Researcher: A tryptophan stands out among the helices at this site on deoxyribose-phosphate aldolase, the target of an 84-residue minibinder.

The target sequence is: MDMHDKGLTTGAVCVYPSRVADAVKTLKAANSSLPVASVATGFPAGQTPLETRLQEVRLAVADGATEIDIVINRTLAITGQWEAMYDEIRQFREACGDAHMKTILAIGELGTFTNVYKASLVSMMAGSDFIKTSTGKESVNATYPVAIVMVRAIRDYFLCTGHKVGFKPAGGIRTAQESLVWLTLIKEELGNDWLSPLLFRLGASSLLADIERQIYHHVTGRYAAYHELPMA

The starting binder is: MLLRDMTDKQLEDLIEDTHKEVMGEEFEEIKKRFKEYKKNAMSIMDAFRGDNMTAKGFKAFLKGLMARLLPKHRREVAKDKANN

A model of the two together, with the target as the first chain:
């Protein structure tokens, strides 16, 4: 069984919004069909005003991003303002248009498994195509217990609505053995339908990370430090 | 009315009434085809029971949940007719 056929690493080149147009141009010049994704909405903190975050999404899509990662407003989740959180994410969904929207929960900041479950449900109800554990920039990015909570929220949402939402654990997944553990978890909790790159993704391959670093070098004239790239 | 002030029966009635509202004449067939739908919807909504969510806001969420169930049902009915 080929790990690529089971949703192991099919990626987009992920860049900050100001780099989207350059990434699109660079990939086109290299005759590459890789899509460009952008981390938006004040990534990684997500604390700029709502209208600013909405405009960041719109501009990234206009510059050619076909995938958008949003970060939730964690204050709304921590304070139990679920209706406000739903409304914000719904607006990001609209701003994405045809672009795929992946919603980052920043699980280390939510405080409880209950908040992780609720944030997962609200994000899916508002129109997320994927939910993700973290930005890759936190001290805690993915753990199996938190992933189980998120995956079971996906299962509950599917059983209630028939709609399948994808899952991505962020950060720290580097080996074939780790990938098999994640695939086993997905298979046991969600079933074979989620063993597709449309519904399950792992972290960036070393090749994709190298491409992102080379694009950064091409644009800026120097190699990126860790903090200058969105992917971990 | 806040969601946390509702009894389990009141929540079940809200879920069922919202499903009837969204699904109309197809409601009873959807209930048979998706036997766990009420249990799953109730479980989702219980997660929010302790919050300051109103029954009105909750109904709006529930309508969003259920709007996706109707197209799934119609696809399954179409499959059954093609197999007959």
């Amino acid at each position: 069984m080929d790990m690529h056929d089971k949703g192991l690493t099919t990626g987009a080149v992920c860049v900050y919004p100001s780099r989207v147009a350059d990434a699109v141009k660079t990939l086109k010049a290299a005759n590459s069909s890789l899509p460009v994704a952008s981390v938006a909405t004040g990534f990684p903190a997500g604390q700029t005003p709502l209208e600013t975050r909405l405009q960041e999404v719109r501009l990234a899509v206009a510059d050619g991003a076909t995938e958008i990662d949003i970060v939730i407003n964690r204050t709304l989740a921590i304070t139990g303002q679920w209706e406000a959180m739903y409304d914000e994410i719904r607006q990001f969904r609209e701003a994405c248009g045809d672009a795929h929207m992946k919603t980052i929960l920043a699980i280390g900041e939510l405080g409880t498994f209950t908040n992780v479950y609720k944030a997962s449900l609200v994000s899916m109800m508002a129109g997320s195509d994927f939910i993700k554990t973290s930005t890759g920039k936190e001290s805690v990015n993915a753990t199996y217990p938190v992933a189980i909570v998120m995956v079971r929220a996906i299962r509950d949402y599917f059983l209630c609505t028939g709609h399948k939402v994808g899952f991505k654990p962020a950060g720290g997944i580097r080996t074939a053995q780790e990938s098999l553990v994640w695939l086993t978890l997905i298979k046991e909790e969600l079933g074979n339908d989620w063993l597709s790159p449309l519904l399950f993704r792992l972290g960036a391959s070393s090749l994709l990370a190298d491409i992102e670093r080379q694009i950064y070098h091409h644009v800026t004239g120097r190699y990126a430090a860790y903090h200058e790239l969105p992917m971990a | 009315m806040l969601l946390r002030d509702m009894t389990d029966k009141q929540l079940e009635d809200l879920i069922e009434d919202t499903h009837k509202e969204v699904m109309g004449e197809e409601f009873e067939e959807i209930k048979k085809r998706f036997k766990e739908y009420k249990k799953n919807a109730m479980s989702i909504m219980d997660a929010f029971r302790g919050d300051n969510m109103t029954a009105k806001g909750f109904k709006a969420f529930l309508k969003g949940l259920m709007a996706r169930l109707l197209p799934k049902h119609r696809r399954e009915v179409a499959k059954d007719k093609a197999n007959n």

Modeller: Every structure here, and every verdict on whether binding rises, falls or holds, is computed rather than measured.

Researcher: Each round is compared with the baseline, the best design so far. Does Gly64Val, in the binder's fourth helix, strengthen its hold on the target?

Modeller: No, predicted binding stays roughly where it was. The starting binder has no reliable placement on the target, and the new valine only grazes target Tyr86 and Met125, apparently too little to matter alone. The start remains the baseline.

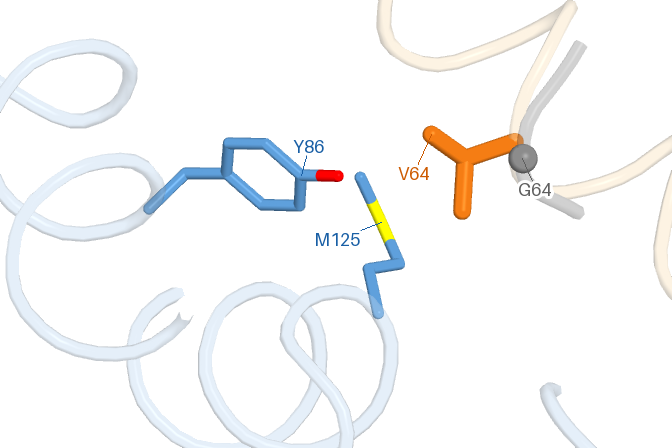
Gly64Val beside target Tyr86 and Met125, with the old side chain in gray, the new one in orange and target residues in blue. Only one of the repeated predictions is pictured each time, with dashes for its possible hydrogen bonds; only those that persist from model to model count as bonds in the text.

Researcher: Can the Gly57Gln variant, changed in the same helix, out-bind the baseline?

Modeller: No, it is predicted to fall short and is dropped. Neither version settles into a trustworthy pose, so contacts cannot explain the difference.

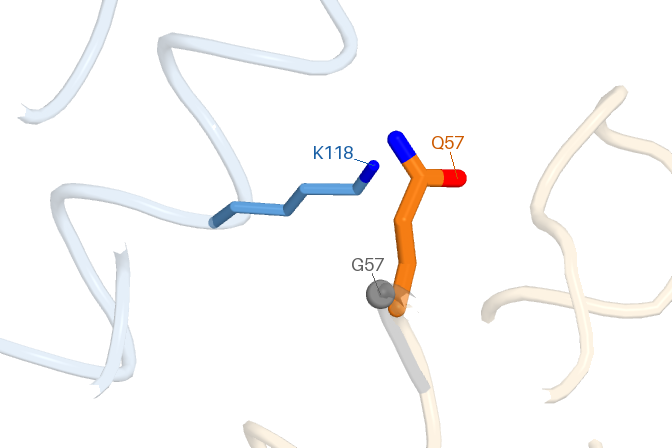
Gly57Gln with target Lys118, the old binder laid onto the new pose.

Researcher: Is Ser43Arg in helix 3, together with Gly64Val and Lys72His in helix 4, expected to enhance or reduce affinity?

Modeller: It is expected to enhance it greatly, and all three substitutions enter the baseline. The binder now has a defined pose. Its Arg43 forms a salt bridge with target Asp156, Val64 rests against target Tyr86 and Met125, and His72 lies on target Gly162. Charge pairing and nonpolar packing plausibly reinforce each other. Valine alone was not enough, but the individual contributions cannot be separated.

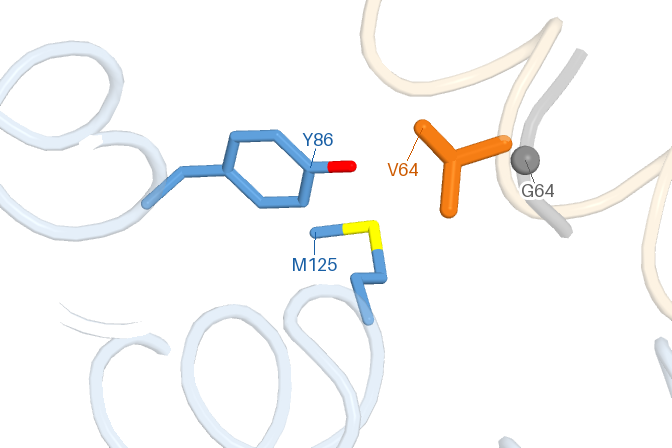
Gly64Val with target Tyr86 and Met125.

Researcher: Is a variant with Ala47Leu in helix 3, plus Gly57Ser and Phe61Asp in helix 4, predicted to be the better binder?

Modeller: No, predicted far worse, with no dependable pose. In the baseline, Ala47 sits against target Tyr117 and makes a backbone hydrogen bond to Lys118, while Gly57 skims target Glu83. Phe61 nestles among target Trp82, Glu83, Tyr86, Val122 and Met125. Aspartate would put a negative charge in that largely nonpolar patch, beside a glutamate. That is a likely cost, though the other substitutions may share the blame.

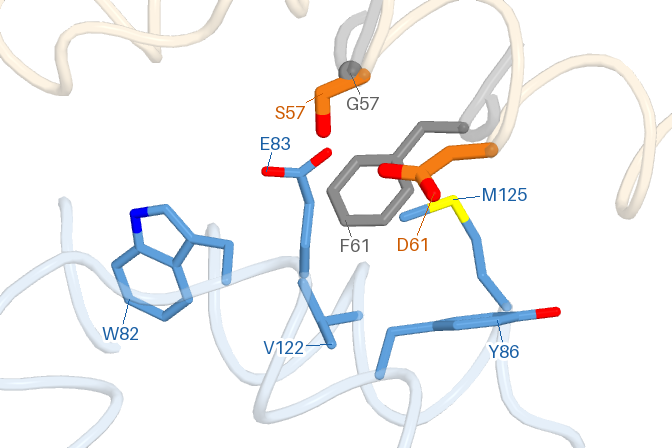
Phe61Asp and Gly57Ser laid onto the earlier design's pose, with target Trp82, Glu83, Tyr86, Val122 and Met125.

Researcher: Would you label Asn40His, in helix 3, beneficial, detrimental or neutral?

Modeller: Detrimental, by prediction, so asparagine stays. Both side chains touch target Leu159 and Cys160, but only asparagine hydrogen-bonds to the Leu159 backbone. The histidine ring probably cannot match the amide's geometry.

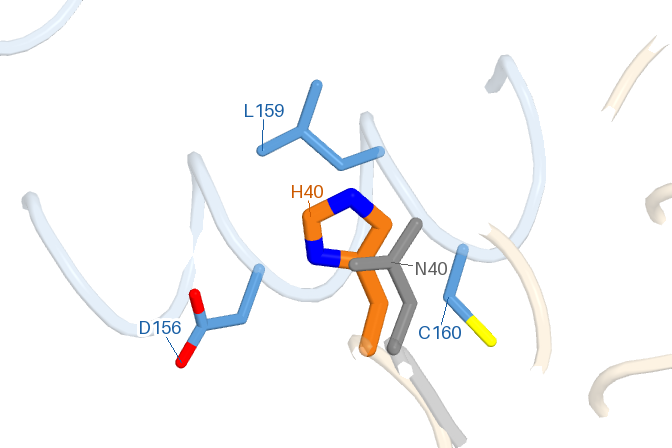
Asn40His with target Asp156, Leu159 and Cys160.

Researcher: Does His72Phe, in helix 4, tighten the binder's hold?

Modeller: No, modelled binding gets much weaker. Histidine lies against Gly162 in a target loop, whereas phenylalanine only brushes target Thr161. Binder Phe48 gains contact with target Leu121, but that does not compensate. The smaller, polar ring seems to suit this spot better, and it is retained.

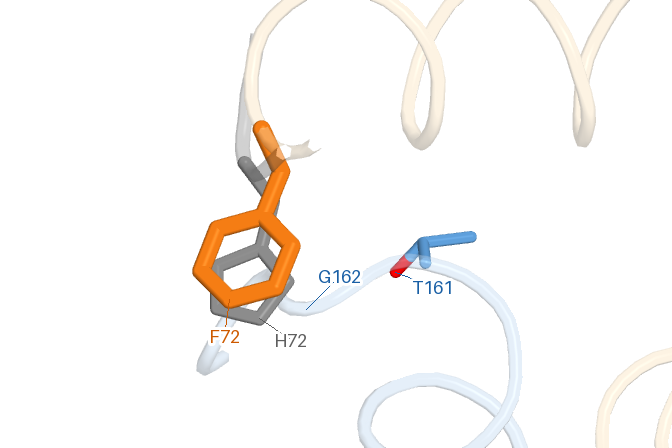
His72Phe with target Thr161 and Gly162.

Researcher: Can Val64Leu, also in helix 4, out-bind the baseline?

Modeller: No, it falls far short in the predictions. Valine fits against target Tyr86 and Met125, while with leucine the binder's placement becomes uncertain. Both are hydrophobic, so shape is the likely issue: the longer side chain may not fit between the helices.

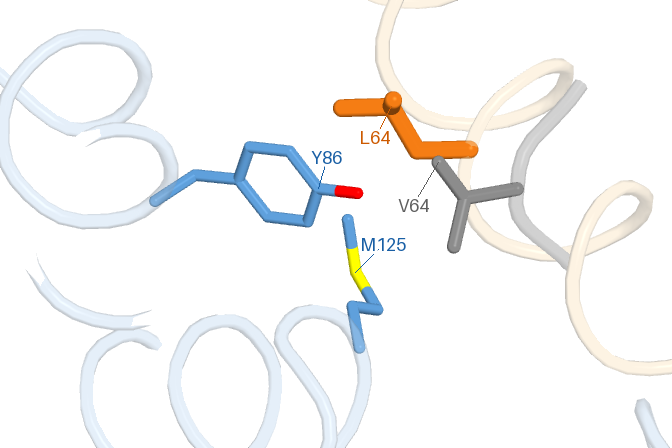
Val64Leu with target Tyr86 and Met125.

Researcher: Next door, is Leu65Trp expected to raise or lower affinity?

Modeller: It is expected to lower it sharply, so leucine stays. Leu65 tucks among target Met125, Tyr157, Cys160 and Thr161, and with tryptophan no convincing pose remains. The bulky indole is probably too much for a space that leucine already fills.

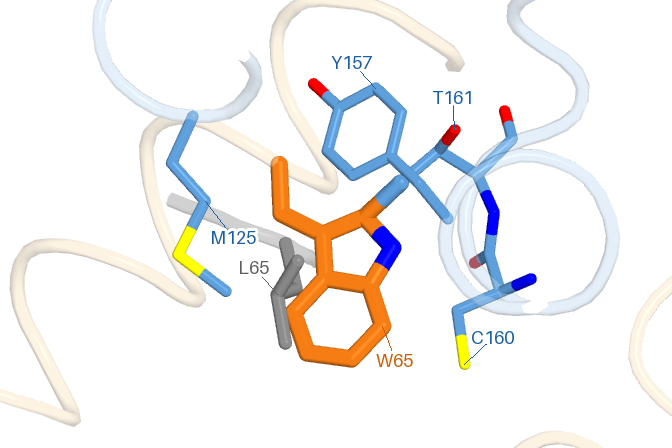
Leu65Trp with target Met125, Tyr157, Cys160 and Thr161.

Researcher: Do Arg43His and Phe48Ser in helix 3, with Arg75Val in helix 4, make a better predicted binder?

Modeller: No, the prediction is far worse, and the binder has no clear placement. In the baseline, Arg43 pairs with target Asp156, and Phe48 presses on target Trp82, Lys118 and Val122. Histidine is shorter than arginine and mostly uncharged, and serine cannot replace an aromatic surface, so either loss could matter. Arg75 has no stable target contact, though its substitution is not thereby cleared.

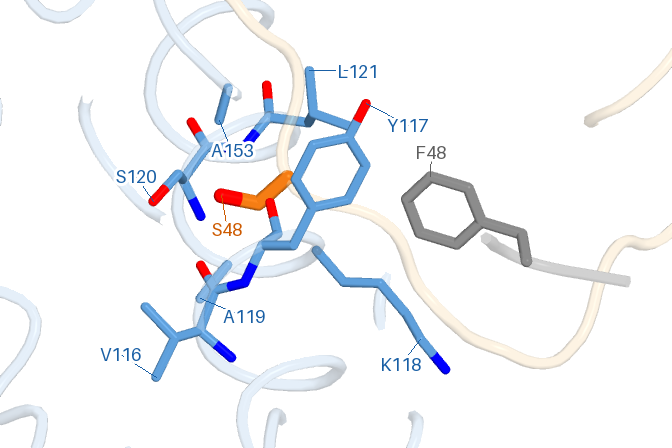
Phe48Ser laid onto the earlier design's pose, with target residues including Tyr117, Lys118 and Leu121.

Researcher: Which label fits Asp51Tyr, in the loop between helices 3 and 4: beneficial, detrimental or neutral?

Modeller: Strongly detrimental, as computed. Asp51 hydrogen-bonds to target Trp82 and forms a salt bridge with target Lys118. Tyrosine removes the charge and adds bulk, which may be why the pose is no longer well defined. The baseline stands.

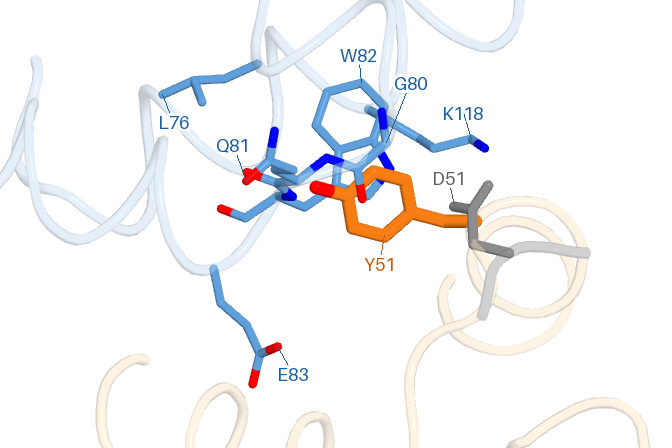
Asp51Tyr laid onto the earlier design's pose, with target residues including Gly80, Trp82 and Lys118.

Researcher: Does Asp51Glu in that loop, paired with Phe61Val in helix 4, strengthen binding?

Modeller: No, predicted binding gets much weaker, and neither is kept. Glutamate preserves the hydrogen bond to target Trp82 and the salt bridge to Lys118. Valine, however, reaches only Met125 of the target patch that Phe61 covers, and binder Phe48 loses its packing against target Trp82 and Val122. The contacts point toward the missing ring, but this round does not isolate it.

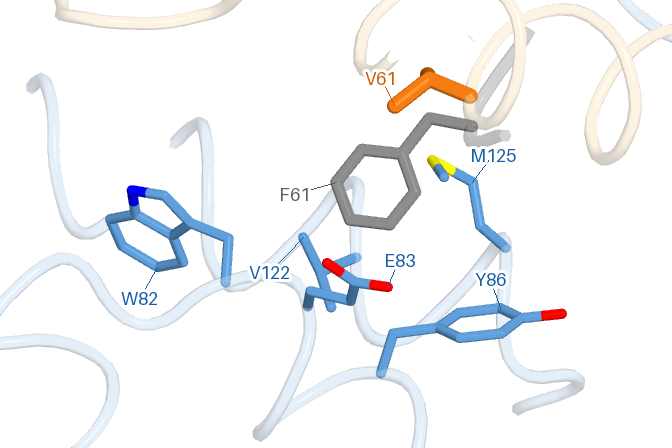
Phe61Val with target Trp82, Glu83, Tyr86, Val122 and Met125.

Researcher: Can Gly57Gln, made in helix 4 of the present baseline, out-bind it?

Modeller: Yes, it is predicted to, and it becomes the new baseline. Where glycine hardly reaches target Glu83, glutamine lies along it and makes a hydrogen bond. The same substitution ranks worse on the starting binder, which suggests that it pays off only when other contacts hold the helix in place.

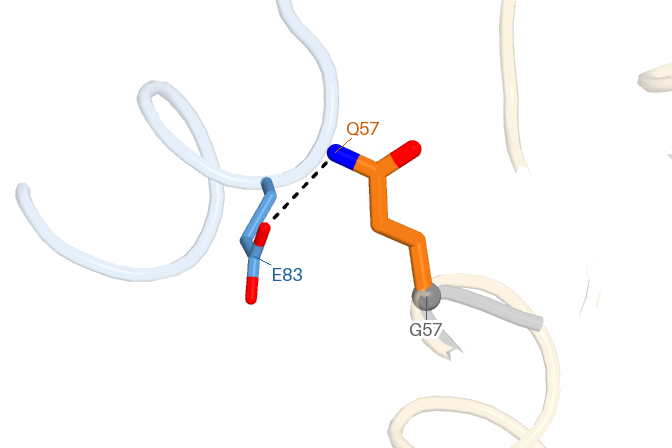
Gly57Gln with target Glu83.

Researcher: Is the neighbouring Phe58Ala expected to be affinity-enhancing or affinity-reducing?

Modeller: Expected to be enhancing, and it is carried forward. Neither side chain keeps up contact with the target, so direct contacts do not explain the gain. Binder Leu65 picks up packing against target Cys160, a contact also seen in an earlier baseline, which may reflect a small shift of the helix.

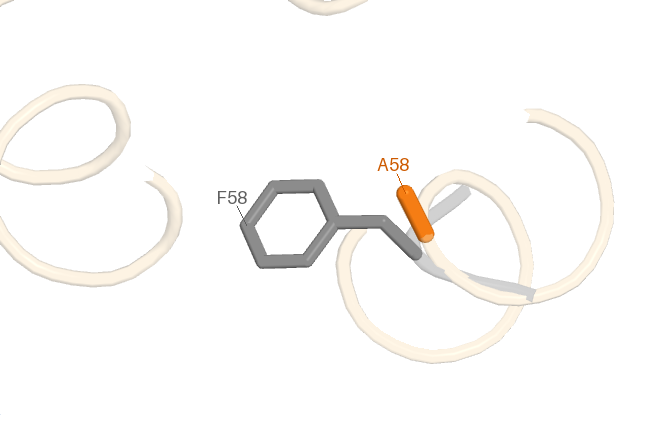
Phe58Ala, with no target residue close enough to be drawn.

Researcher: Is a variant with Leu65Ala, Arg68Val and Leu69Lys, all in helix 4, predicted to bind better?

Modeller: No, predicted far worse, without a credible pose, and it is set aside. In the baseline, Leu65 fills the space by target Met125, Tyr157, Cys160 and Thr161. Arg68 hydrogen-bonds to target Tyr157 and the backbone of Met124 and Met125, and both Arg68 and Leu69 lean on target Thr161. The substitutions shrink a nonpolar side chain, remove hydrogen-bond donors and put a charge at a packing position. Any of these could contribute.

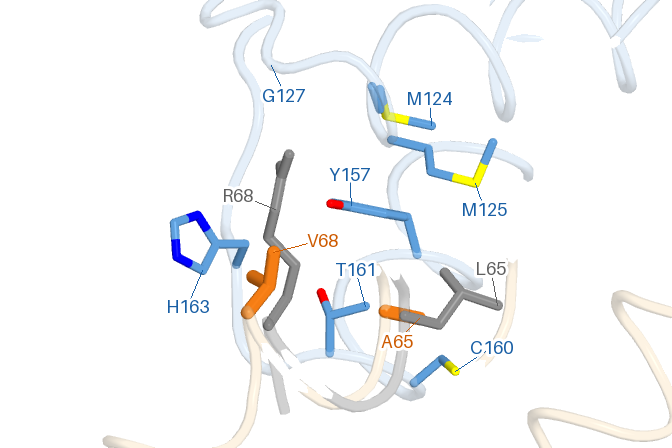
Arg68Val and Leu65Ala with target residues including Met124, Met125, Tyr157, Cys160 and Thr161.

Researcher: Choose a label for Ala60Lys with Met66Ala, both in helix 4: beneficial, detrimental or neutral.

Modeller: Beneficial in the predictions, and both join the baseline. Ala60 has no consistent target contact, but lysine stretches along target Glu83 and Tyr86 and forms salt bridges with Glu83 and Asp87. Binder Gln57 also regains packing against Glu83. Position 66 has no lasting contact before or after. The positive charge by an acidic patch is the readier explanation, though Met66Ala may help indirectly.

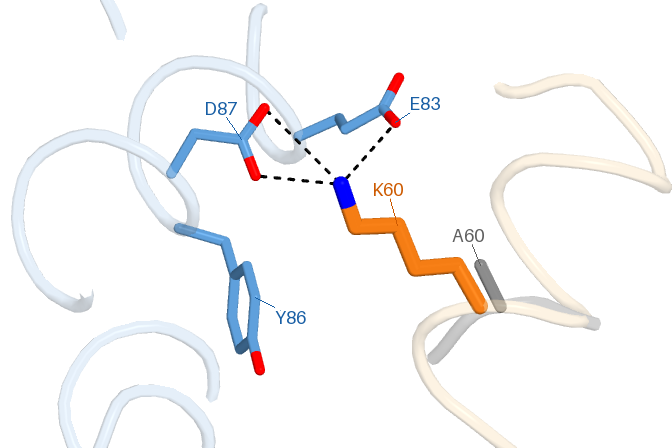
Ala60Lys with target Glu83, Tyr86 and Asp87.

Researcher: Does Phe61Thr, in the same helix, strengthen the hold on the target?

Modeller: No, computed binding gets weaker, so phenylalanine stays. Threonine keeps contact with target Met125 but gives up Trp82, Glu83, Tyr86 and Val122. Binder Phe48 also loses packing against target Leu121, as do binder Asp51 and Met53 against target Trp82. This single substitution suggests that the large ring both fills the patch and steadies its neighbours, consistent with the variants carrying aspartate or valine here.

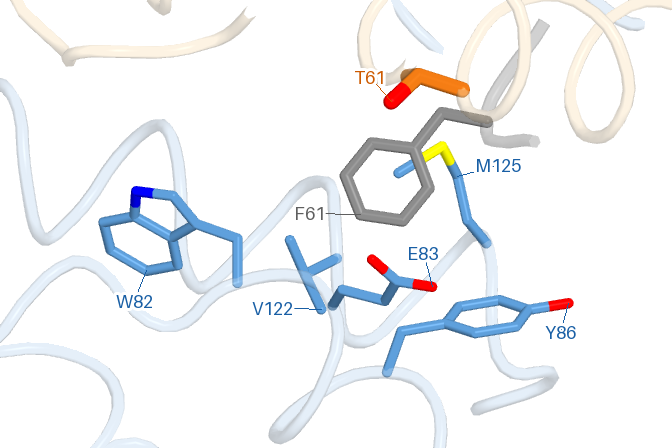
Phe61Thr with target Trp82, Glu83, Tyr86, Val122 and Met125.

Researcher: Which design ranks highest overall?

Modeller: The one carrying Ser43Arg, Gly57Gln, Phe58Ala, Ala60Lys, Gly64Val, Met66Ala and Lys72His. It is predicted to bind far better than the start, with a confidently modelled interface.

Its sequence is: MLLRDMTDKQLEDLIEDTHKEVMGEEFEEIKKRFKEYKKNAMRIMDAFRGDNMTAKQAKKFLKVLAARLLPHHRREVAKDKANN

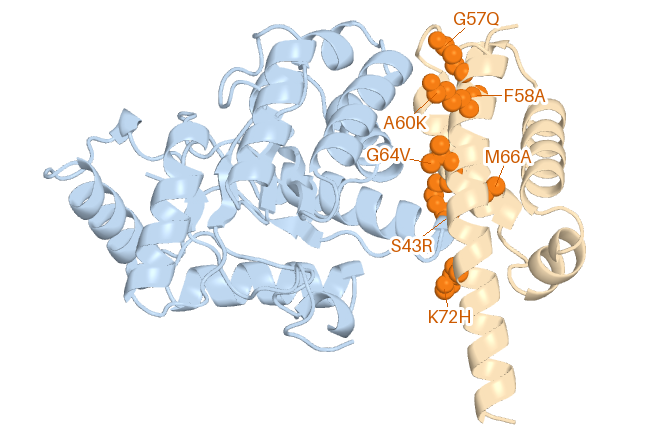
The whole final complex, with the target in pale blue, the binder in pale orange and side chains that differ from the start as orange spheres.

Researcher: What does this target want from a binder?

Modeller: The predictions favor a closely fitted nonpolar centre on helices 3 and 4. Aromatic Phe48 and Phe61 cover the target around Trp82 and Val122, compact Val64 meets target Tyr86 and Met125, and medium-sized Leu65 fits by target Tyr157 and Cys160. Binder Ile44, Ala47, Met53 and Leu69 extend that packing.

Around it, they favor matched polar groups: an acid at binder position 51 for target Trp82 and Lys118, Arg43 for target Asp156, and Lys60 for target Glu83 and Asp87. Binder Asn40, Gln57 and Arg68 supply hydrogen bonds to the target's Leu159 backbone, Glu83 and Tyr157 respectively, while His72 suits target Gly162. Away from the interface, alanine is preferred to phenylalanine at 58. Several of these preferences rest on grouped substitutions or on contacts alone.

The predictions argue against enlarging binder positions 64 or 65, replacing the rings at 48 or 61 with small or charged side chains, and placing histidine at 40, tyrosine at 51 or phenylalanine at 72. Added hydrophobic bulk appears to be no substitute for fit.